The target is a Sel1 repeat family protein from Turicimonas.

Target sequence: MQNPLLSLLFLSCFAFSVSHASTGDEAVAKHREGKFEEAEQIAKQACENNDAKGCFYLGFKLQQESKPEESNKYYEKACGLNFAVGCLSLANNYRQGLGVNRDPEVSIRFYQRACDLGETLACSHLRK

Starting binder sequence: QEEEEENEAEIQFMEKQAEAIKEEDDDDDKLFLKAQLKQYVEFMKIYNPELKEQAEKIFESVLN

Structure prediction before any mutation:
Amino acid sequence: MQNPLLSLLFLSCFAFSVSHASTGDEAVAKHREGKFEEAEQIAKQACENNDAKGCFYLGFKLQQESKPEESNKYYEKACGLNFAVGCLSLANNYRQGLGVNRDPEVSIRFYQRACDLGETLACSHLRK
Amino acid sequence: QEEEEENEAEIQFMEKQAEAIKEEDDDDDKLFLKAQLKQYVEFMKIYNPELKEQAEKIFESVLN
């Protein structure tokens, strides 16, 4: 309390260090309110905290922005967190070479995982 | 009212994607487009659950 300028500087660093614990449900709430930039920032932190909904949000939004390489990184994380549609999305992109080098063998592995997680459309891709 | 207009735009977008699937002649391209629509439908079910039933109905229209 002797130097208020030092306190303000520490508060700024502290605010970054203890920002809200973000969840995919919080990103959902912000998205439904139309606060899309805020929703994206929350989803990024949620994904860093291993929330699959947050990862899927980022993957989907980046895909909509025509950034498939970055999108696939988030889909891969969502898939690793057992989010079936993340696996389906990544499998689809490996099949077509969207944001990754085309690799049908890798694609089949991700379709299989999506199918095992209950995504029935992915099972259809396995029956070629 | 503003929320309703955004919901209608999202429905129309999904309907346009479904129509593109129905117009596609290549079976492999159809499966690719169906997977893309499924992504959007699952996004809506989570992030705009008001549209859940309508999004599911639109997706079901391209399963046959």

Every structure and every change in binding described here is a computed prediction, not a laboratory measurement.

## Trial 1: positions 31, 32 and 39

With p.Leu31Ile, p.Phe32Leu and p.Gln39Arg, all in helix 2, the binder is predicted to bind worse than the starting design, our initial parent. In that parent, binder Leu31 lies against target Ser124 and His125, and binder Phe32 against target Asn92 and Gln96. Binder Gln39 touches target Phe60 and forms hydrogen bonds with target Gln63 and Ser89.

The mutant cannot be placed reliably on the target, so its contacts are unknown. A long, charged arginine may fit poorly beside Phe60, but any of the three mutations could be responsible. None is kept.

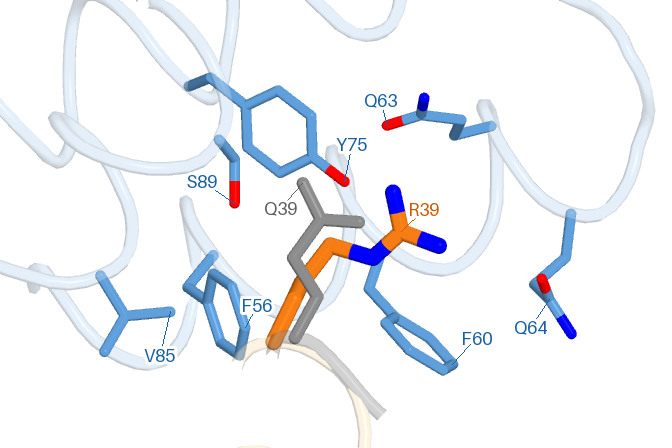
Close-up of p.Gln39Arg with target Phe60, Gln63 and Ser89, showing the old side chain in gray, the new one in orange and target residues in blue. Each close-up shows one of several predicted models, with close polar atoms joined by dashes; only those that persist from model to model count as bonds in the text.

## Trial 2: position 47

The mutation p.Tyr47Ile, at the end of helix 2, increases predicted affinity by a large margin. The tyrosine contacts target Ala27, Val28, His31 and Tyr57 and donates a hydrogen bond to the backbone of target Lys53. Isoleucine keeps His31 and Tyr57, and its own backbone forms a hydrogen bond with target Arg32. Nearby, binder Ile46 trades target Phe83 for Phe56, which binder Phe43 stops touching.

A compact hydrophobic side chain may let this end of the helix settle better than a long aromatic one does. Notice that the residue with the wider reach need not be the better fit. The mutant becomes the parent.

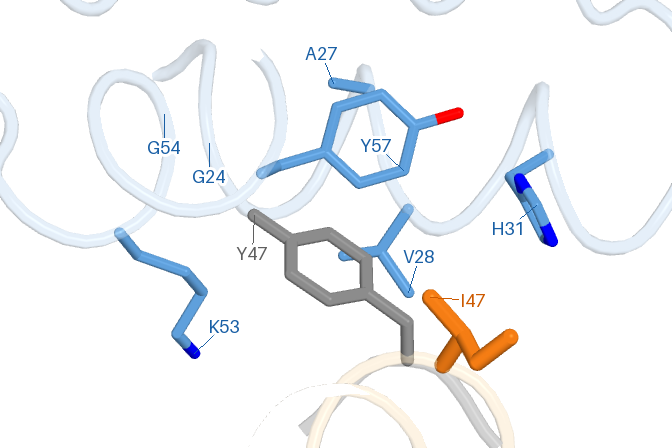
Close-up of p.Tyr47Ile with target Val28, His31, Lys53 and Tyr57.

## Trial 3: position 39

The modelled interface improves with p.Gln39Ile, in the middle of helix 2. The parent's glutamine touches target Phe56 and Phe60 and hydrogen-bonds to target Gln63, Tyr75 and Ser89. Isoleucine gives up those bonds, keeps both rings and adds target Val85, Leu88 and Ser89 as packing partners. Elsewhere, binder Asp28 exchanges its salt bridge to target Arg95 for a backbone hydrogen bond, binder Phe32 reaches that arginine, and binder Lys38 reaches target Leu121.

This patch is largely nonpolar, so covering it with hydrocarbon is probably worth more than the glutamine's hydrogen bonds, which partly just replace bonds to water. Ile39 is carried forward.

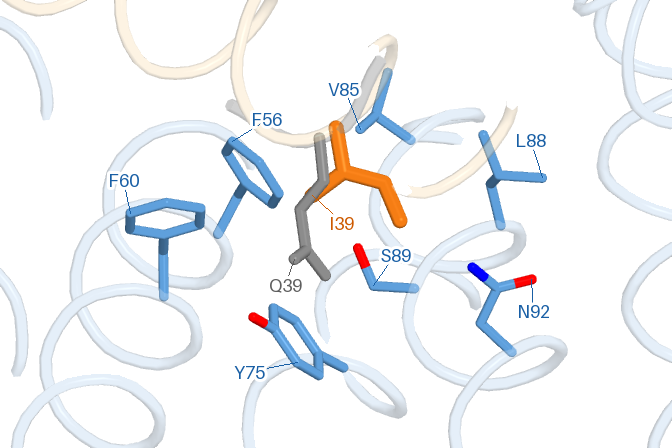
Close-up of p.Gln39Ile with target Phe56, Phe60, Val85, Leu88 and Ser89.

## Trial 4: positions 32, 47 and 50

Combining p.Phe32Ala and p.Ile47Leu in helix 2 with p.Glu50Ala in helix 3 makes the modelled interface deteriorate sharply. Binder Phe32 rests on target Asn92, Arg95 and Gln96, whereas alanine only grazes that area. Leucine at binder position 47 retains target His31 and Tyr57 and adds Val28, but lacks the backbone hydrogen bond to target Arg32. Removing binder Glu50 also removes a salt bridge to that arginine.

Weaker attachment to Arg32 is one possible explanation, although the mutations cannot be separated. The parent stays.

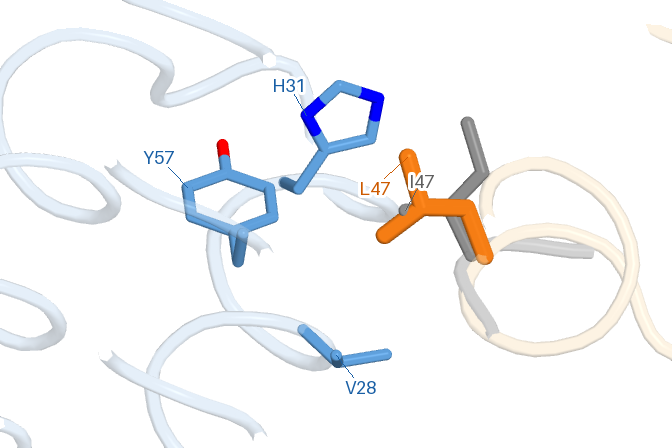
Close-up of p.Ile47Leu with target Val28, His31 and Tyr57.

## Trial 5: position 40

Predicted affinity is essentially unchanged by p.Tyr40Arg in helix 2. Both tyrosine and arginine lie against target Phe60. Arginine's long chain and flat end group can rest on an aromatic ring, which may be why it substitutes without penalty. With nothing gained, Tyr40 remains.

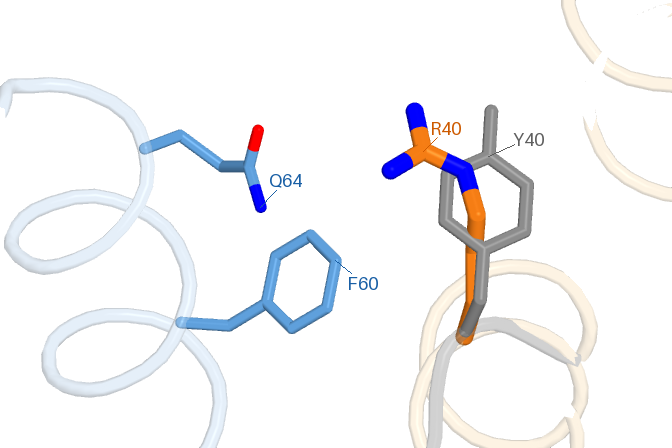
Close-up of p.Tyr40Arg with target Phe60 and Gln64.

## Trial 6: positions 3, 35 and 42

A binder carrying p.Glu3Gln in helix 1, together with p.Ala35Ser and p.Glu42Thr in helix 2, is predicted to bind better. Position 3 has no lasting contact with the target in either form. Binder Ser35 keeps the alanine's contact with target Leu88 and adds a hydrogen bond to target His125. Binder Glu42 packs only against target Val85, while threonine also meets target Phe56 and Phe83. Binder Leu31 gains target Leu121 but loses a backbone hydrogen bond to His125, and binder Lys38 leaves Leu121.

Serine offers a hydroxyl with little extra bulk, and threonine removes a charge from nonpolar surroundings. Either could help, but the gain belongs to the set, and all three mutations pass into the new parent.

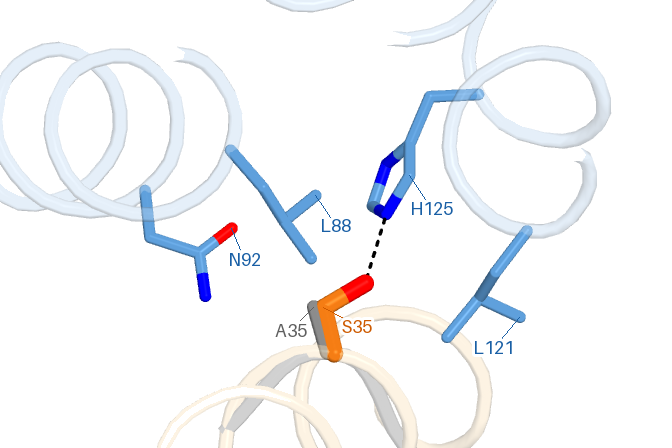
Close-up of p.Ala35Ser with target Leu88, Asn92, Leu121 and His125.

## Trial 7: positions 28, 48 and 49

Predicted affinity decreases with p.Asp28Trp in helix 2, p.Asn48Tyr in the loop after it and p.Pro49Asp at the start of helix 3. Tryptophan preserves the backbone hydrogen bond from binder position 28 to target Arg95, but cannot make the aspartate's salt bridge to target Lys128. Binder Tyr48 packs against target Arg32, which the asparagine only brushes, and position 49 stays in marginal contact with that arginine.

Binder Phe43 and Ile47 pick up target His31 and Val28, respectively, yet the added packing does not rescue the design. The lost charge pair or the lost proline may outweigh it. The set is discarded.

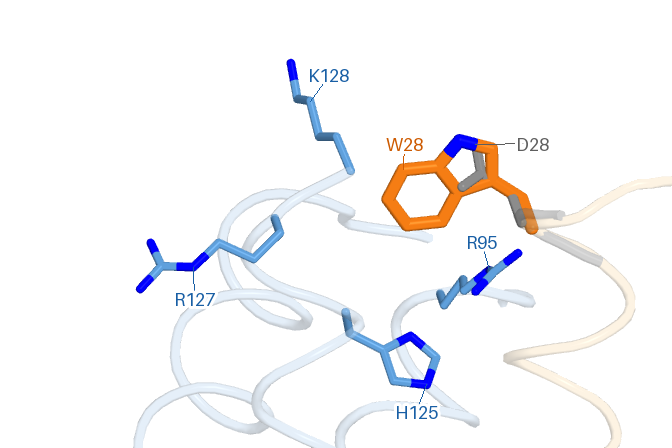
Close-up of p.Asp28Trp with target Arg95, His125 and Lys128.

## Trial 8: position 48

The loop mutation p.Asn48Gln leaves the modelled interface about as good as the parent's. Glutamine carries the same amide on a longer stem and, like asparagine, only skims target Arg32. The extra reach finds no new partner, and Asn48 is retained.

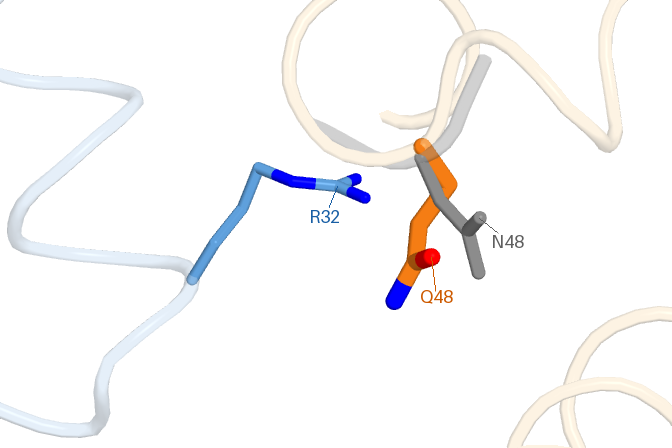
Close-up of p.Asn48Gln with target Arg32.

## Trial 9: positions 51, 53 and 54

With p.Leu51Ile, p.Glu53Asp and p.Gln54Glu in helix 3, the binder is predicted to bind about as well as before. None of these positions keeps steady contact with the target, before or after. Modest changes away from the interface would be expected to matter little, and these are not adopted.

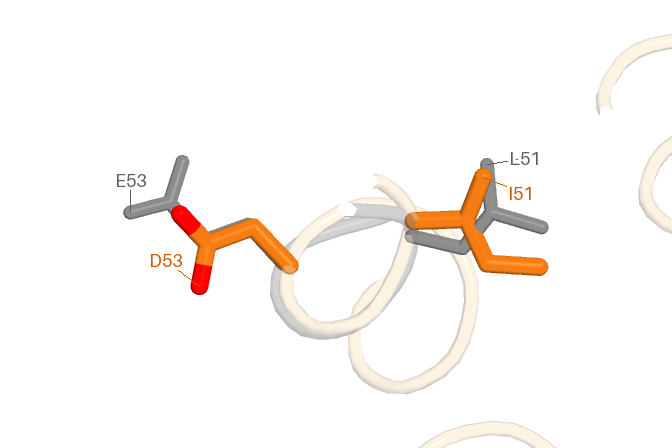
Close-up of p.Leu51Ile and p.Glu53Asp, with no target residue near enough to be drawn.

## Trial 10: position 49

On its own, p.Pro49Met at the start of helix 3 causes a large decrease in predicted affinity. Proline and methionine both make only glancing contact with target Arg32, and binder Phe43 even gains target His31, so the contacts do not explain the loss.

Proline restricts the backbone and often suits the first turn of a helix. It may hold the junction of helices 2 and 3 in a useful shape, an inference that also fits trial 7, where aspartate replaces it. The parent keeps Pro49.

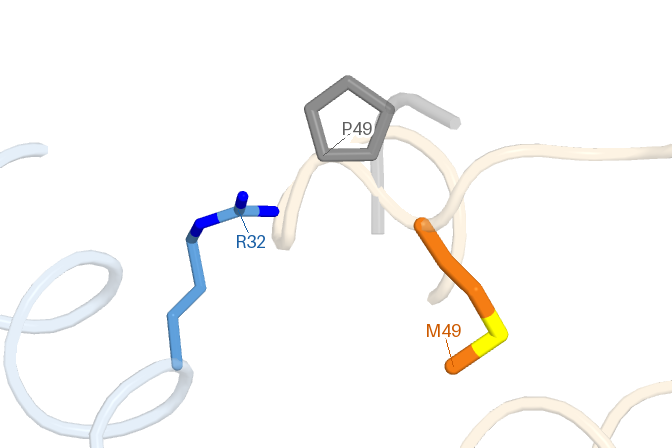
Close-up of p.Pro49Met with target Arg32.

## Trial 11: position 42

Predicted affinity holds steady with p.Thr42Ser in helix 2. Lacking threonine's methyl group, serine keeps target Val85 but loses target Phe56 and Phe83. Binder Asp28 also loses its backbone hydrogen bond to target Arg95. The threonine's aromatic contacts therefore seem dispensable, so they are unlikely to be the main source of the gain in trial 6. Thr42 stays.

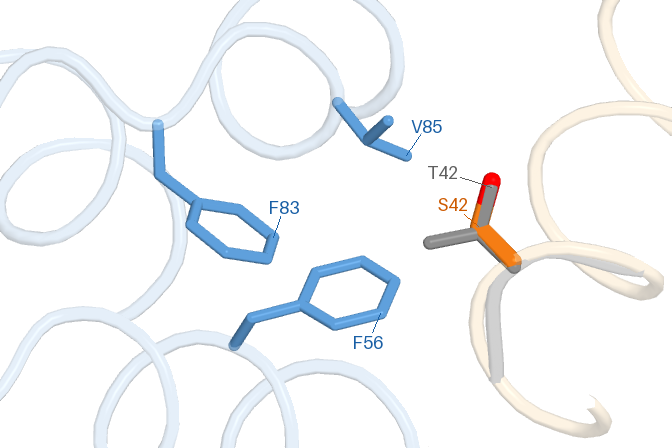
Close-up of p.Thr42Ser with target Phe56, Phe83 and Val85.

## Trial 12: position 34

Shortening a helix 2 side chain with p.Lys34Ala makes no appreciable difference to the modelled interface. Alanine touches target Leu121 just as lysine does, although binder Gln36 loses a hydrogen bond to target Asn92. The part of the side chain nearest the backbone apparently suffices for this contact. The parent is unchanged.

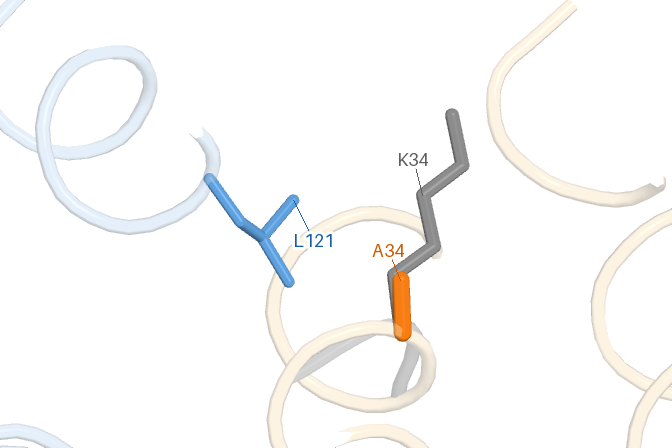
Close-up of p.Lys34Ala with target Leu121.

## Trial 13: position 29

The helix 2 mutant p.Asp29Glu is predicted to bind much like the parent. Both acids sit at the fringe of target Arg95, and the longer one forms no salt bridge with it. The backbone hydrogen bond from binder Asp28 to that arginine disappears, again without evident cost. The mutation is not kept.

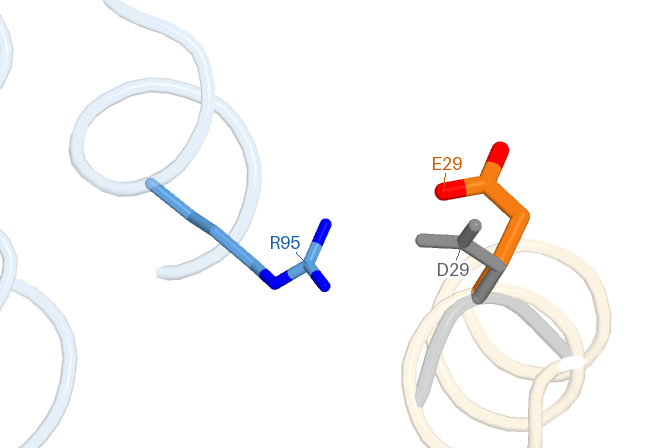
Close-up of p.Asp29Glu with target Arg95.

## Trial 14: positions 28, 31 and 43

When p.Asp28Leu, p.Leu31Ile and p.Phe43Trp enter helix 2 together, the modelled interface deteriorates. Binder Leu28 keeps the backbone bond to target Arg95 but forfeits the salt bridge to target Lys128. Binder Ile31 touches target Tyr111 in place of the leucine's partners, Leu121, Ser124 and His125. Binder Trp43 keeps the phenylalanine's contacts with target Phe56, Tyr57, Phe60 and Lys61 and adds His31.

Binder Ile46 and Pro49 gain contacts with target Arg32, while binder Ser35 and Gln36 lose their hydrogen bonds to target His125 and Asn92. This pattern suggests that the helix shifts and loosens near its start. No single mutation can be blamed, and the parent stands.

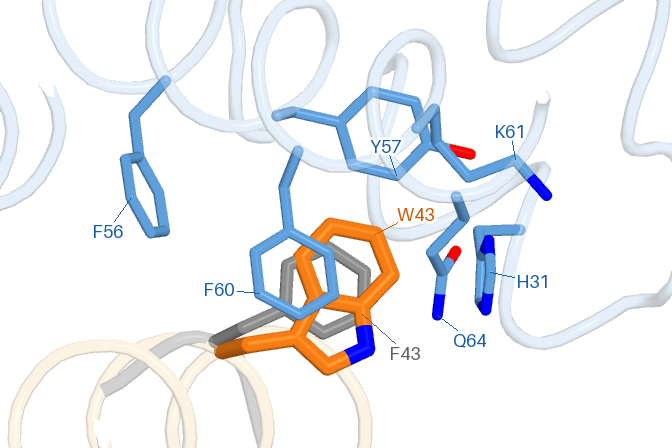
Close-up of p.Phe43Trp with target His31, Phe56, Tyr57, Phe60 and Lys61.

## Trial 15: position 40

No clear change in predicted affinity follows p.Tyr40Leu in helix 2. Tyrosine packs against target Phe60, whereas leucine scarcely reaches it. Taken with trial 5, this suggests that the contact contributes little, perhaps because binder Ile39 and Phe43 already cover the ring. Tyr40 is left in place.

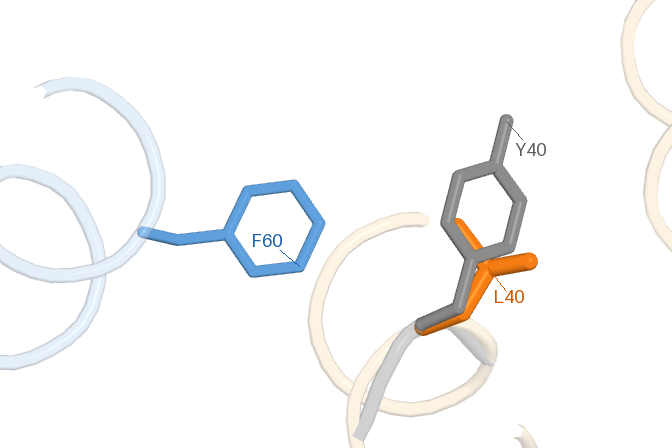
Close-up of p.Tyr40Leu with target Phe60.

## Trial 16: position 43

With p.Phe43Tyr in helix 2, the binder is predicted to bind neither better nor worse. Tyrosine preserves the contacts with target Phe56, Tyr57 and Phe60 and loses the one with Lys61. The ring probably does the work in this aromatic cluster, while the hydroxyl finds no partner. Phe43 is retained.

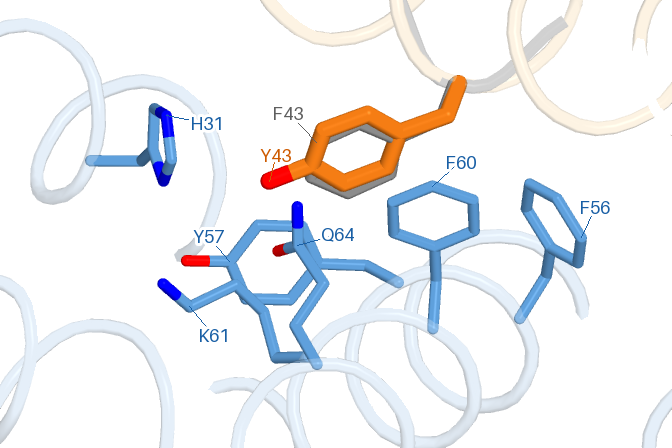
Close-up of p.Phe43Tyr with target Phe56, Tyr57, Phe60 and Lys61.

## Trial 17: position 32

The modelled interface is equally indifferent to p.Phe32Tyr in helix 2. Either ring lies across target Asn92, Arg95 and Gln96. Although these neighbours are polar, the added hydroxyl makes no hydrogen bond with them, and the parent carries on.

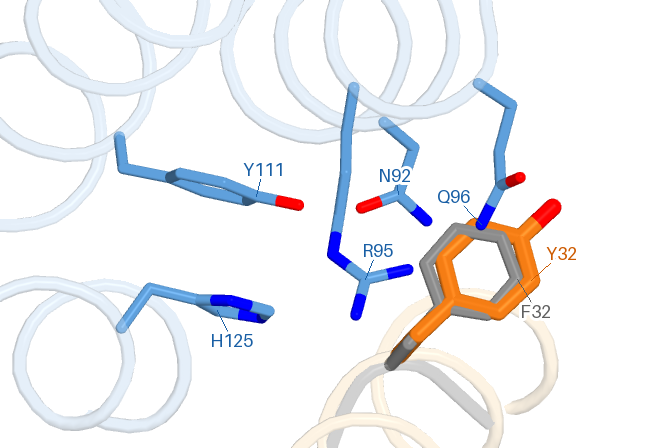
Close-up of p.Phe32Tyr with target Asn92, Arg95 and Gln96.

## Trial 18: position 50

After p.Glu50Asp in helix 3, predicted affinity stays roughly level. In the current parent, binder Glu50 has only a faint contact with target Arg32, and the shorter aspartate has no steady contact at all. There seems to be little to lose here, and Glu50 remains.

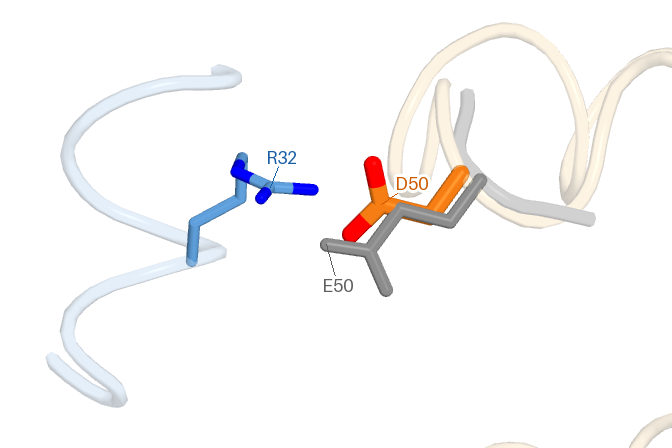
Close-up of p.Glu50Asp with target Arg32.

## Trial 19: position 32

Despite the change in chemistry, p.Phe32Asp in helix 2 is predicted to bind about as well as the parent. The ring's packing against target Asn92, Arg95 and Gln96 gives way to a salt bridge with Arg95. Binder Lys38 regains target Leu121, while binder Asp28 and Gln36 lose their hydrogen bonds to Arg95 and Asn92.

Arginine can engage either a ring or a carboxylate, so one interaction may compensate for the other. Alternatively, this position may simply matter little. The mutation is not adopted.

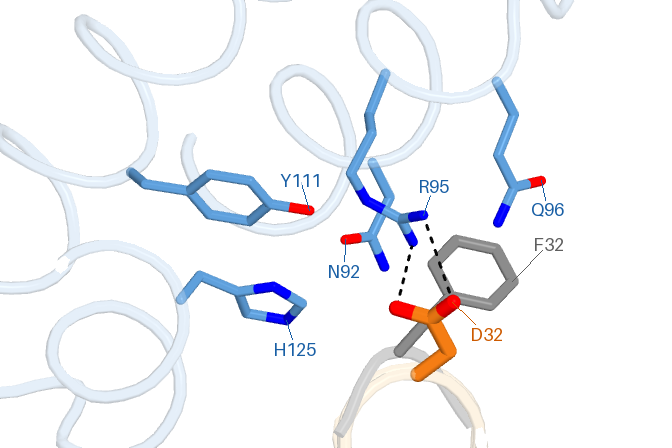
Close-up of p.Phe32Asp with target Asn92, Arg95 and Gln96.

## The design and its target

The best design is the parent established in trial 6, carrying p.Glu3Gln, p.Ala35Ser, p.Gln39Ile, p.Glu42Thr and p.Tyr47Ile. Its interface is modelled with confidence, and it is predicted to bind far better than the starting design.

Final binder sequence: QEQEEENEAEIQFMEKQAEAIKEEDDDDDKLFLKSQLKIYVTFMKIINPELKEQAEKIFESVLN

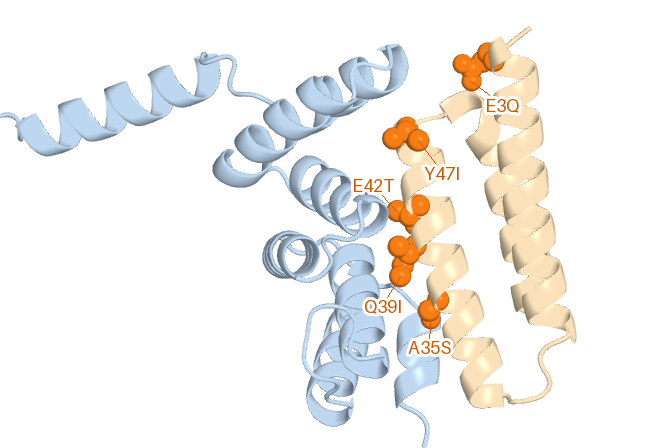
The whole final complex, with the target in pale blue, the binder in pale orange and the side chains that differ from the start as orange spheres.

The predictions favor a binder whose helix 2 lays hydrophobic side chains along the target's nonpolar surface. The clearest preferences are for isoleucine at binder position 47, against target His31 and Tyr57, and at position 39, among target Phe56, Phe60, Val85 and Leu88. Between them, binder position 43 accepts phenylalanine or tyrosine against the target's aromatic cluster. Small hydroxyl residues appear to suit binder positions 35 and 42, though their benefit is seen only in combination.

Toward the start of the helix, the predictions tentatively favor keeping binder Asp28 paired with target Lys128, and binder Leu31 against target Leu121, Ser124 and His125. Every variant replacing either is predicted to bind worse, but always alongside other mutations. Binder position 32 takes an aromatic ring or an aspartate beside target Arg95, and positions 29, 34, 40 and 48 tolerate the single substitutions tried.

The models argue against returning to tyrosine at binder position 47, against long polar side chains at 39, and against replacing binder Pro49, which appears to matter even though it hardly touches the target.